A tryptophan on a strand, with a tyrosine beside it in the adjoining loop, marks this site on a YdhG-like domain-containing protein from Actinomycetota. Nearby lie several lysines and a helix mixing nonpolar and charged side chains.

Target: MAEKTAGLSNDEREAVKQRAAELRAQEKAGKSRAAGEKAVREAIAAMPDDDRVLAEGIDRIVSDVAPHLMPKTWYGFPAYADDAGKIVVFFKAASKFTTRYATLGFEEAAQLDDGDLWVTSFAIISLTPETERTIAQHIRKAAGRE

Starting design, a 91-residue minibinder: SEEDDELLLELLEVLARVVDQADPGDPQAIADILDDAYFVDRVGQSVESEAIRRASRRFGEIARKHRDDPAGLLREARELFREERERRRRQ

Structure prediction before any mutation:
């Protein structure tokens, strides 16, 4: 089958650029906790306001209930990894994927196993006291903190 | 496009340096390299350069083969990137 390559999609092109920039920054500044916090702070600051408010809230909750997780960016979005380098929880802005909601996601390293069925992601529209409590409970459990 | 080729080549070049400097006993570095190889294999098939498509595919194959073998991963990835640098020099 003869195929013409269509090139990278806009999302793929941005992901390639963002990952290369992340790696070059790590070569220059290292992979310290401070460098990861700075990268997350900058990624959040670049978000449109609605996404930024949600991302700031998630970052605050992670810092509060799972401070041992290492913040970093992963292809441009905020992520929080365990001591083995496995991402446990991440935040995808709605604007980045043109969806009607942001996503709080949990990777395989998240300790959320609960019988035969458990949560691997939430759609987030807003942060209320109730949604913040639910999010904190899940992040604490995902990170192995009770 | 030629711009897409250049972008992916830039990522592969920085990944080559990451692989060269990585310690097989550093689990965070190994996890990142594996995931980067899977990403590059996936998106690299969309670029025009056959050399870049092949290198991207091969990096993903190496990662899958050595998913639980950090030393093997780094050894074969370093060899891949060395061969790719030599081929570009001859052109």
């Amino acid at each position: 089958m003869a195929e013409k390559t269509a090139g990278l999609s806009n999302d793929e092109r941005e992901a390639v650029k963002q990952r290369a920039a992340e790696l070059r920054a790590q070569e220059k500044a290292g992979k310290s906790r401070a460098a990861g916090e700075k990268a997350v702070r900058e990624a959040i600051a670049a978000m449109p306001d609605d996404d930024r408010v949600l991302a700031e809230g998630i970052d605050r909750i992670v810092s509060d209930v799972a401070p041992h997780l290492m913040p970093k960016t992963w292809y441009g979005f905020p992520a929080y990894a365990d001591d083995a380098g496995k991402i446990v929880v991440f935040f995808k802005a709605a604007s980045k994927f043109t969806t009607r909601y942001a996503t709080l996601g949990f990777e395989e390293a998240a300790q959320l196993d609960d019988g035969d069925l458990w949560v691997t992601s939430f759609a987030i529209i807003s942060l209320t006291p109730e949604t913040e409590r639910t999010i904190a409970q899940h992040i604490r459990k995902a990170a192995g903190r009770e | 496009s030629e711009e897409d080729d250049e972008l992916l080549l830039e990522l592969l070049e920085v990944l080559a340096r990451v692989v060269d400097q990585a310690d097989p006993g550093d689990p965070q570095a190994i996890a990142d390299i594996l995931d980067d190889a899977y990403f590059v294999d996936r998106v690299g098939q969309s670029v025009e350069s056959e050399a870049i498509r092949r290198a991207s595919r091969r990096f993903g194959e190496i990662a899958r083969k050595h998913r639980d073998d950090p030393a093997g991963l780094l050894r074969e990835a370093r060899e891949l990137f060395r061969e790719e640098r030599e081929r570009r020099r001859r052109q």

The binder's first helix ran along the target helix, while its second reached Trp74, Tyr75 and neighboring loops of the target. All structures and effects described here came from computational prediction, not measurement. Each trial edited the current lead, initially the starting design.

## Trial 1: L8M, L11F and V18F

In the binder's first helix, Leu8 grazed target Val16, Leu11 lay against target Val16, Arg19 and Ala20, and Val18 brushed target Leu23. The variant carrying L8M, L11F and V18F was predicted to be the stronger binder and became the current lead.

Met8 reached target Leu8, Phe11 added target Tyr75, and Phe18 settled against target Leu23. Larger nonpolar side chains probably filled the interface better, though their individual shares were unresolved.

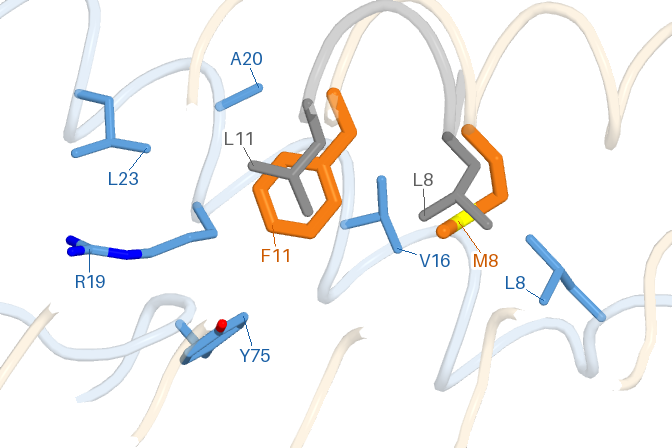
L11F and L8M near target Leu8, Val16, Arg19 and Tyr75, with old side chains gray, new ones orange and target residues blue. In every panel, a dashed line is a polar contact in that particular model; some don't hold up in repeat predictions, and the text doesn't count them.

## Trial 2: E10D and F11L

Binder Glu10 had no steady partner, while Phe11 touched target Val16, Arg19, Ala20 and Tyr75. Against the current lead, E10D with F11L lowered predicted affinity.

Asp10 formed a salt bridge with target Arg24, but Leu11 fell short of target Tyr75. The new charge pair apparently could not make up for the missing ring.

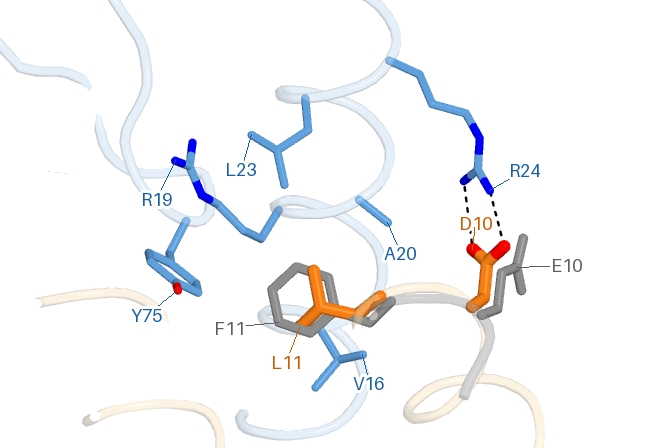
F11L and E10D near target Val16, Arg19, Arg24 and Tyr75.

## Trial 3: E10K and D36P

E10K replaced the binder's unpartnered Glu10, and D36P replaced second-helix Asp36, which held a salt bridge to target Arg19 and a hydrogen bond to target Tyr75. The modelled grip stayed about the same, and the lead was kept.

Lys10 skimmed target Arg24, and Pro36 only brushed target Leu23 and Tyr75. Asp36's polar bonds may have been worth little overall.

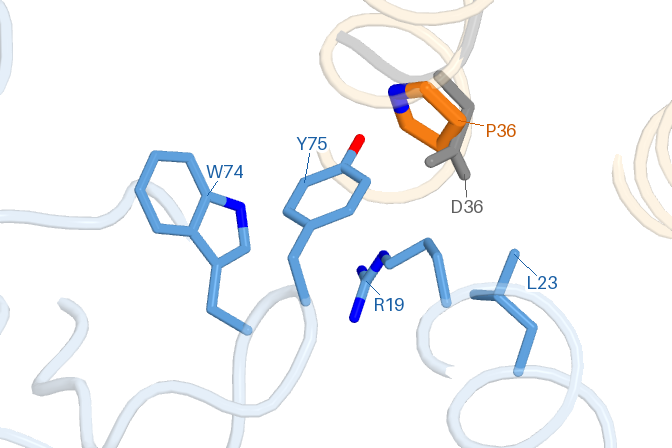
D36P near target Arg19, Leu23, Trp74 and Tyr75.

## Trial 4: F11L

F11L alone removed the binder ring lying among target Val16, Arg19, Ala20 and Tyr75. The prediction was a poorer binder than the current lead.

Leu11 kept the helix contacts but lost target Tyr75, and binder Leu7, Met8 and Val14 shifted their packing. This isolated Phe11's advantage, probably its broader surface, and suggested that F11L sufficed to explain trial 2.

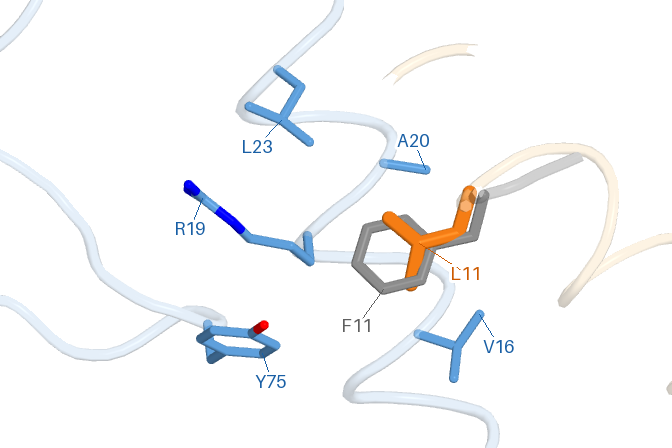
F11L near target Val16, Arg19, Ala20 and Tyr75.

## Trial 5: E10I and A31R

E10I changed the binder's free Glu10, and A31R changed second-helix Ala31, which grazed target Ala84 and Gly85. The variant was computed to bind neither more strongly nor more weakly, and was set aside.

Ile10 brushed target Arg24. Arg31 lay against target Gly85 and Lys86, where repulsion from the lysine may have cancelled the added packing.

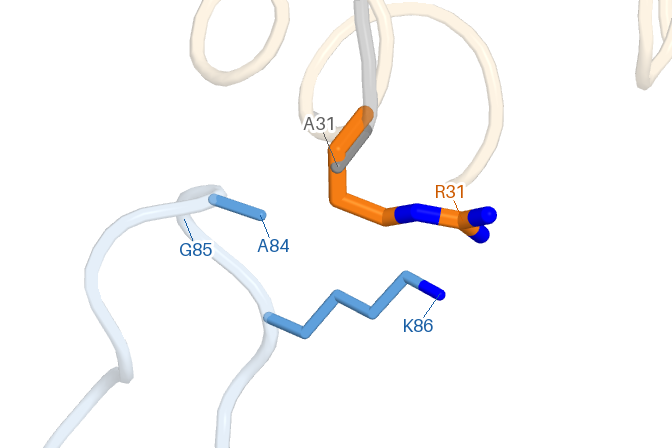
A31R near target Ala84, Gly85 and Lys86.

## Trial 6: Q28E and A31Y

Binder Gln28 touched target Gly85 and hydrogen-bonded to the backbone of target Asp83, while Ala31 hardly reached that loop. Q28E with A31Y raised predicted affinity, and this variant became the current lead.

Glu28 formed salt bridges with target Lys31 and Lys72, and Tyr31 rested against target Lys86. An acid suits clustered lysines, and a ring can cover a lysine's nonpolar stem, so either edit could have helped.

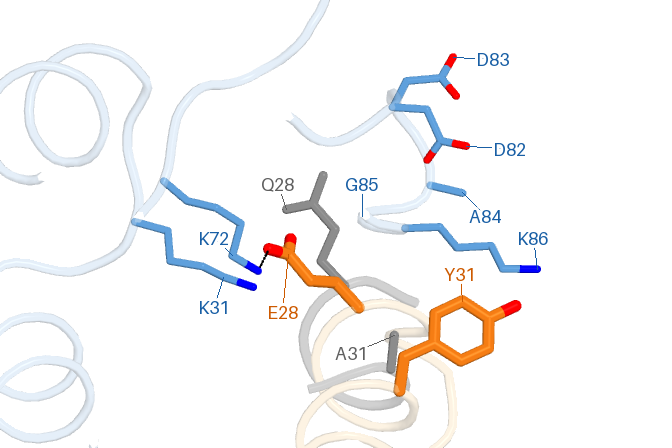
Q28E and A31Y near target Lys31, Lys72, Gly85 and Lys86.

## Trial 7: L7M and S46P

L7M altered binder Leu7, which lay against target Arg13, Val16 and Lys17. S46P altered Ser46, which met target Gly7 at the end of the binder's second helix. The modelled grip loosened sharply.

Both new residues kept those partners, yet the binder's pose shifted. The contacts did not explain the loss, though proline, rigid and lacking a backbone NH, may have distorted the helix end.

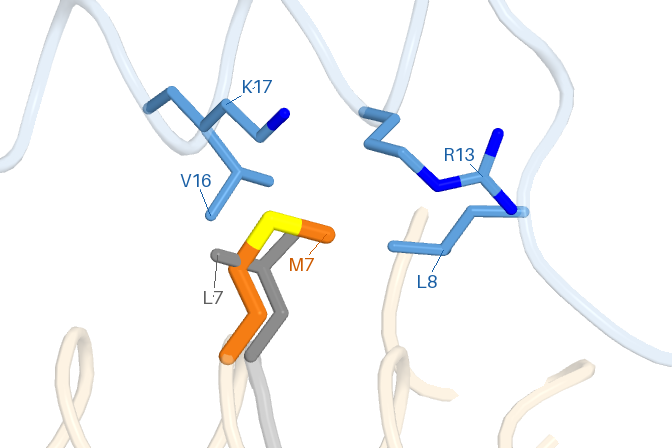
L7M near target Leu8, Arg13, Val16 and Lys17.

## Trial 8: F18R, E28Q and E48N

Binder Phe18 covered target Leu23, Glu28 paired with target Lys31 and Lys72, and loop residue Glu48 grazed target Thr5. F18R, E28Q and E48N together gave a far poorer predicted binder.

Arg18 hydrogen-bonded to target Gln26 and the Leu23 backbone, Gln28 made a backbone hydrogen bond with target Ala84, and Asn48 had no steady partner. These bonds probably made poor substitutes for nonpolar packing and salt bridges.

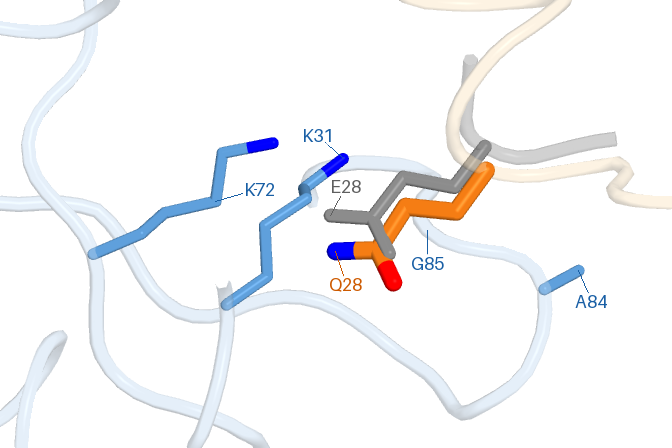
E28Q near target Lys31, Lys72, Ala84 and Gly85.

## Trial 9: E28K and F39M

E28K reversed the binder charge facing target Lys31 and Lys72, and F39M replaced a second-helix ring touching target Ala15, Val16 and Tyr75. The variant was predicted to bind much more weakly.

Lys28 lay against target Ala84 and Gly85 without the salt bridges, and Met39 retained only target Tyr75. A positive charge near lysines was a plausible cause, although lost packing could have contributed.

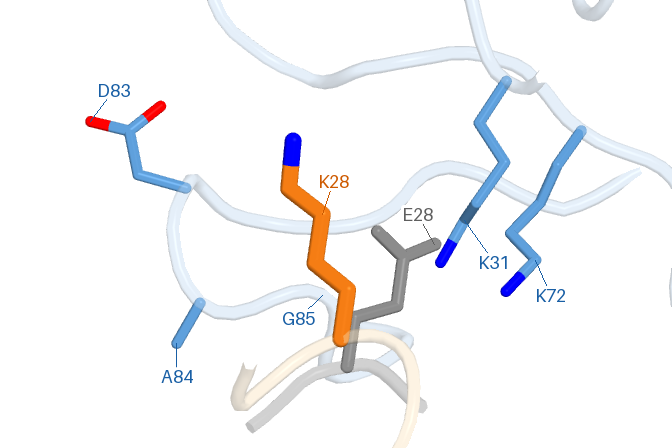
E28K near target Lys31, Lys72, Ala84 and Gly85.

## Trial 10: F11G and R17N

Binder Phe11 lay against target Val16, Arg19 and Ala20, while Arg17 paired with target Glu27 near the like-charged Arg24. F11G with R17N lowered computed affinity.

Gly11 scarcely reached target Val16, and Asn17 had no lasting contact. Given trial 4, the missing ring probably mattered, and glycine also tends to destabilize helices.

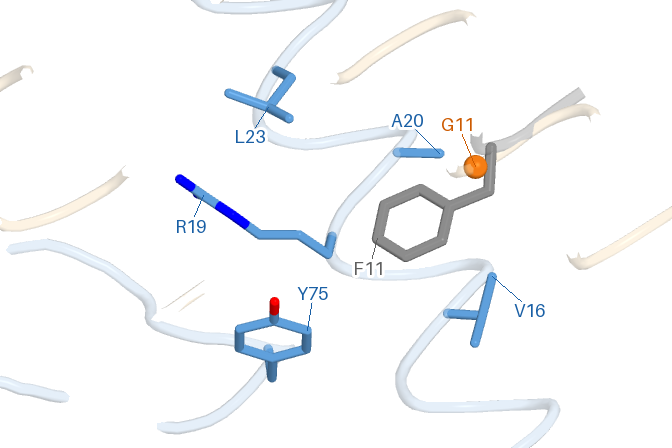
F11G near target Val16, Arg19, Ala20 and Tyr75.

## Trial 11: L7A and V43I

L7A shortened the binder side chain against target Arg13, Val16 and Lys17, and V43I enlarged the one against target Glu12. The predicted grip was essentially unchanged, so the lead stayed.

Ala7 only brushed target Val16, while Ile43 added target Leu8. Either Leu7 contributed little or the isoleucine compensated.

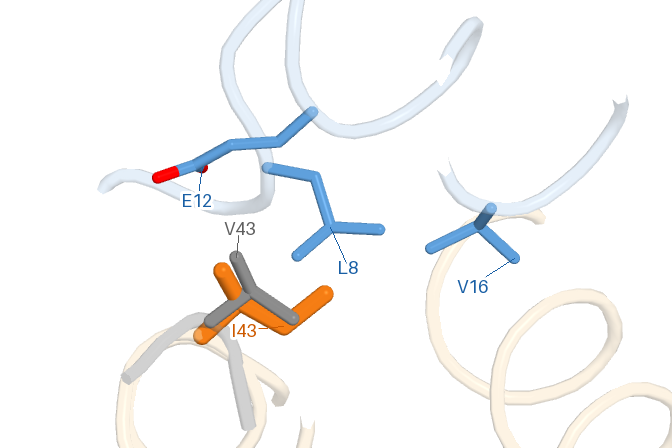
V43I near target Leu8, Glu12 and Val16.

## Trial 12: L7Y, D32F and D36M

Binder Leu7 touched target Arg13, Val16 and Lys17, Asp32 met target Lys72 and Trp74, and Asp36 bonded to target Arg19 and Tyr75. With L7Y, D32F and D36M, the prediction was a far poorer binder.

The variant could not be placed reliably, so its contacts were unknown. Crowding, or removing both acids from a basic surface, might have been responsible.

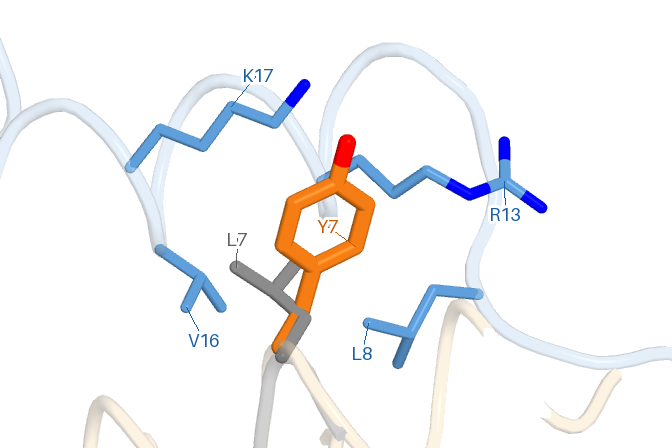
L7Y, laid onto the current lead's pose, near target Arg13, Val16 and Lys17.

## Trial 13: E10H, D32S and F39Y

Binder Glu10 now grazed target Arg24, Asp32 met target Lys72 and Trp74, and Phe39 touched target Ala15, Val16 and Tyr75. The E10H, D32S and F39Y variant was predicted to bind about as well as the current lead, which was retained.

His10 stayed peripheral, Ser32 hydrogen-bonded to target Arg19, and Tyr39 kept only target Tyr75. Binder Asp35 gained a hydrogen bond to target Trp74, so new bonds may have offset the losses. Since Met39 had shed the same contacts as Tyr39, E28K looked the likelier cause in trial 9.

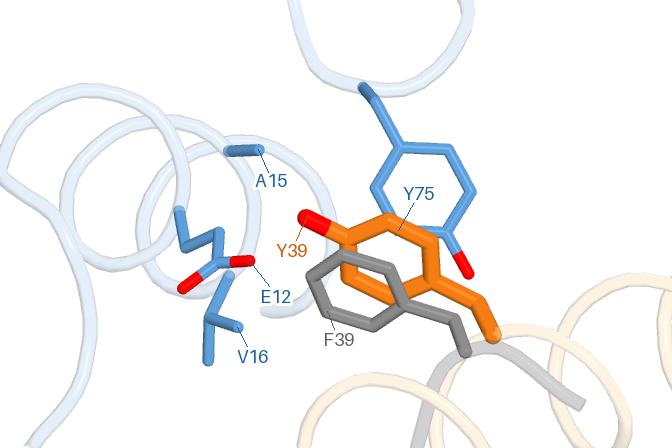
F39Y near target Ala15, Val16 and Tyr75.

## Trial 14: D4Y, E28M and Y31E

Binder Asp4 bonded to target Arg13 and the backbone of target Leu8, Glu28 paired with target Lys31 and Lys72, and Tyr31 leaned on target Lys86. D4Y, E28M and Y31E together lowered predicted affinity.

Tyr4 touched target Gly7 and hydrogen-bonded to Arg13, Met28 met target Met70 and Gly85, and Glu31 paired with target Lys86. That new salt bridge apparently could not replace those surrendered at binder positions 4 and 28.

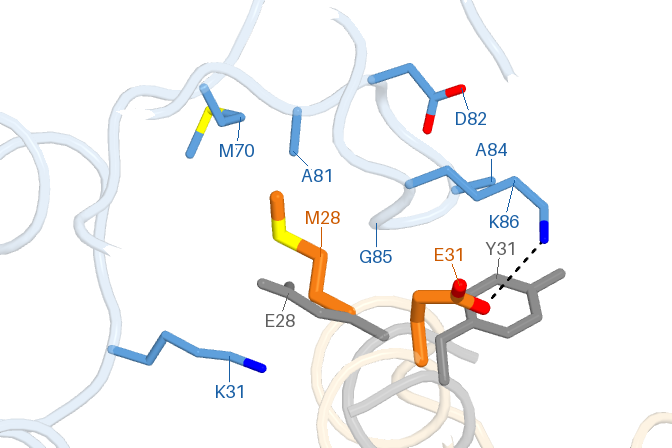
E28M and Y31E near target Lys31, Met70, Gly85 and Lys86.

## Trial 15: E48R

E48R reversed the charge of a binder loop residue that grazed target Thr5. The modelled grip held about steady, and the edit was not kept.

Arg48 found no stable partner, suggesting that this position lay outside the working interface.

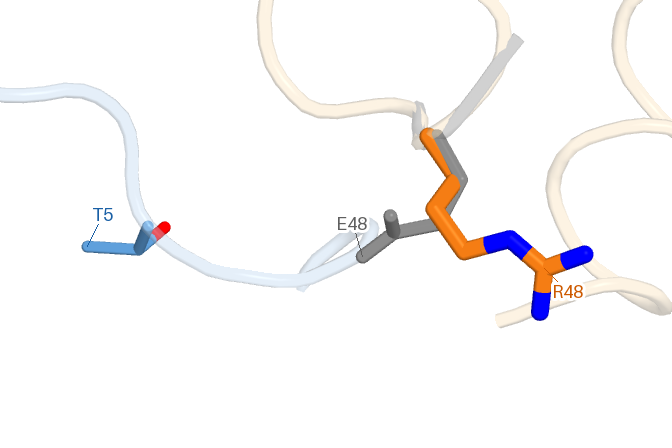
E48R near target Thr5.

## Trial 16: F18W, Y31D and V43H

Binder Phe18, Tyr31 and Val43 rested against target Leu23, Lys86 and Glu12, respectively. F18W, Y31D and V43H yielded a much poorer predicted binder.

Trp18 spread to target Gln26 and Glu27, Asp31 paired with target Lys86, and His43 hydrogen-bonded to target Glu12. However, binder Val14, Leu15 and Arg17 lost packing. The tryptophan may have displaced its neighbors, and losing the Tyr31 ring may also have hurt.

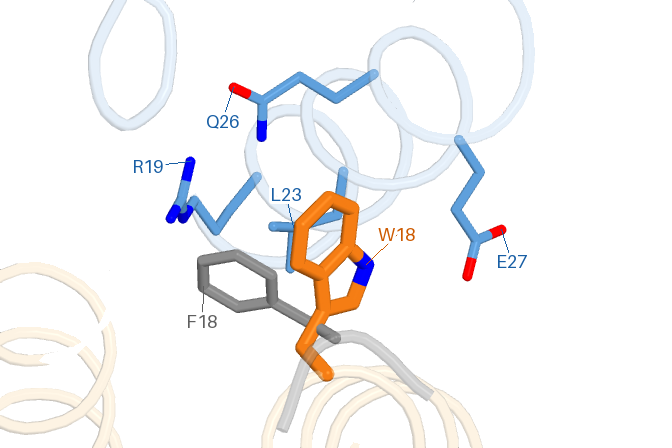
F18W near target Leu23, Gln26 and Glu27.

## Trial 17: Y31F

Y31F removed the hydroxyl from the binder ring beside target Lys86. The variant was computed to be neither stronger nor weaker, and Tyr31 stayed.

Phe31 kept the same contact, implying that the hydroxyl added little in this design.

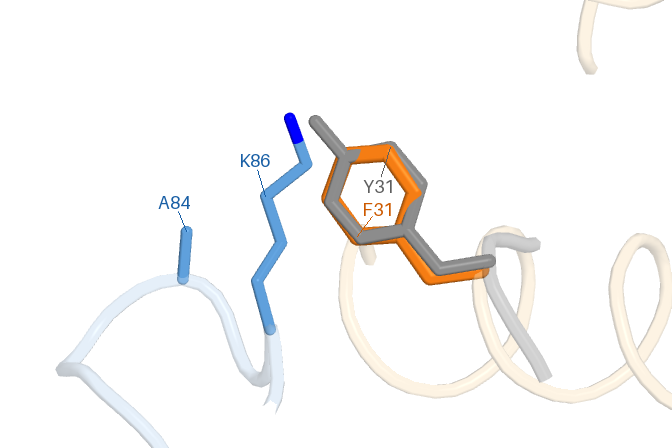
Y31F near target Ala84 and Lys86.

## Trial 18: D36A

D36A removed the binder acid bonded to target Arg19 and Tyr75. This raised predicted affinity, and the variant became the current lead.

Ala36 only brushed target Tyr75, but binder Tyr31 gained target Trp74, Gly85 and a hydrogen bond to the Ile87 backbone. Binder Asp32 now paired with target Arg19. Alanine may have let the helix settle better while avoiding the cost of stripping water from an acid. Proline could have forfeited that benefit in trial 3 by straining the helix.

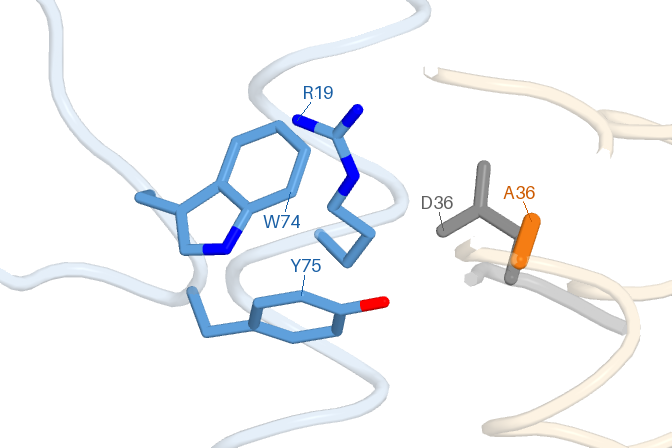
D36A near target Arg19, Trp74 and Tyr75.

## What the predictions favor

The best design carried L8M, L11F, V18F, Q28E, A31Y and D36A. It was predicted to bind far better than the start, with a confidently modelled interface.

Final design: SEEDDELMLEFLEVLARFVDQADPGDPEAIYDILDAAYFVDRVGQSVESEAIRRASRRFGEIARKHRDDPAGLLREARELFREERERRRRQ

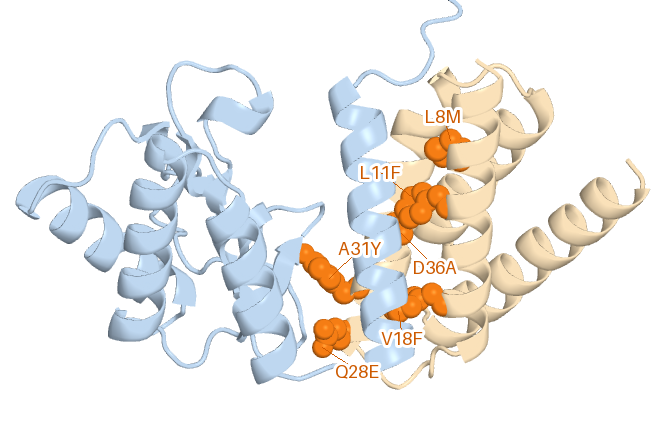
The final complex, with the target pale blue, the binder pale orange and side chains that differ from the start as orange spheres.

The clearest preferences, each isolated by a single edit, were phenylalanine over leucine at binder position 11, against target Val16, Arg19 and Ala20, and alanine over aspartate at position 36, near target Tyr75.

Combined edits also favored binder Met8 and Phe18 against target Leu8 and Leu23, an acid at binder position 28 facing target Lys31 and Lys72, and an aromatic ring at binder position 31 beside target Lys86. Binder Asp4 and Phe39 remained in contact with target Arg13 and Tyr75, respectively, while binder positions 10 and 48 seemed to matter little.

The predictions argued against shrinking binder Phe11. Less certainly, because other edits came along, they disfavored removing the acid at binder position 28, arginine or tryptophan at 18, an acid at 31, proline at 46, and bulky replacements at 7, 32 and 36 together. Overall, they favored well-fitted nonpolar side chains along the target helix, with acids placed selectively, since a salt bridge alone did not ensure better predicted binding.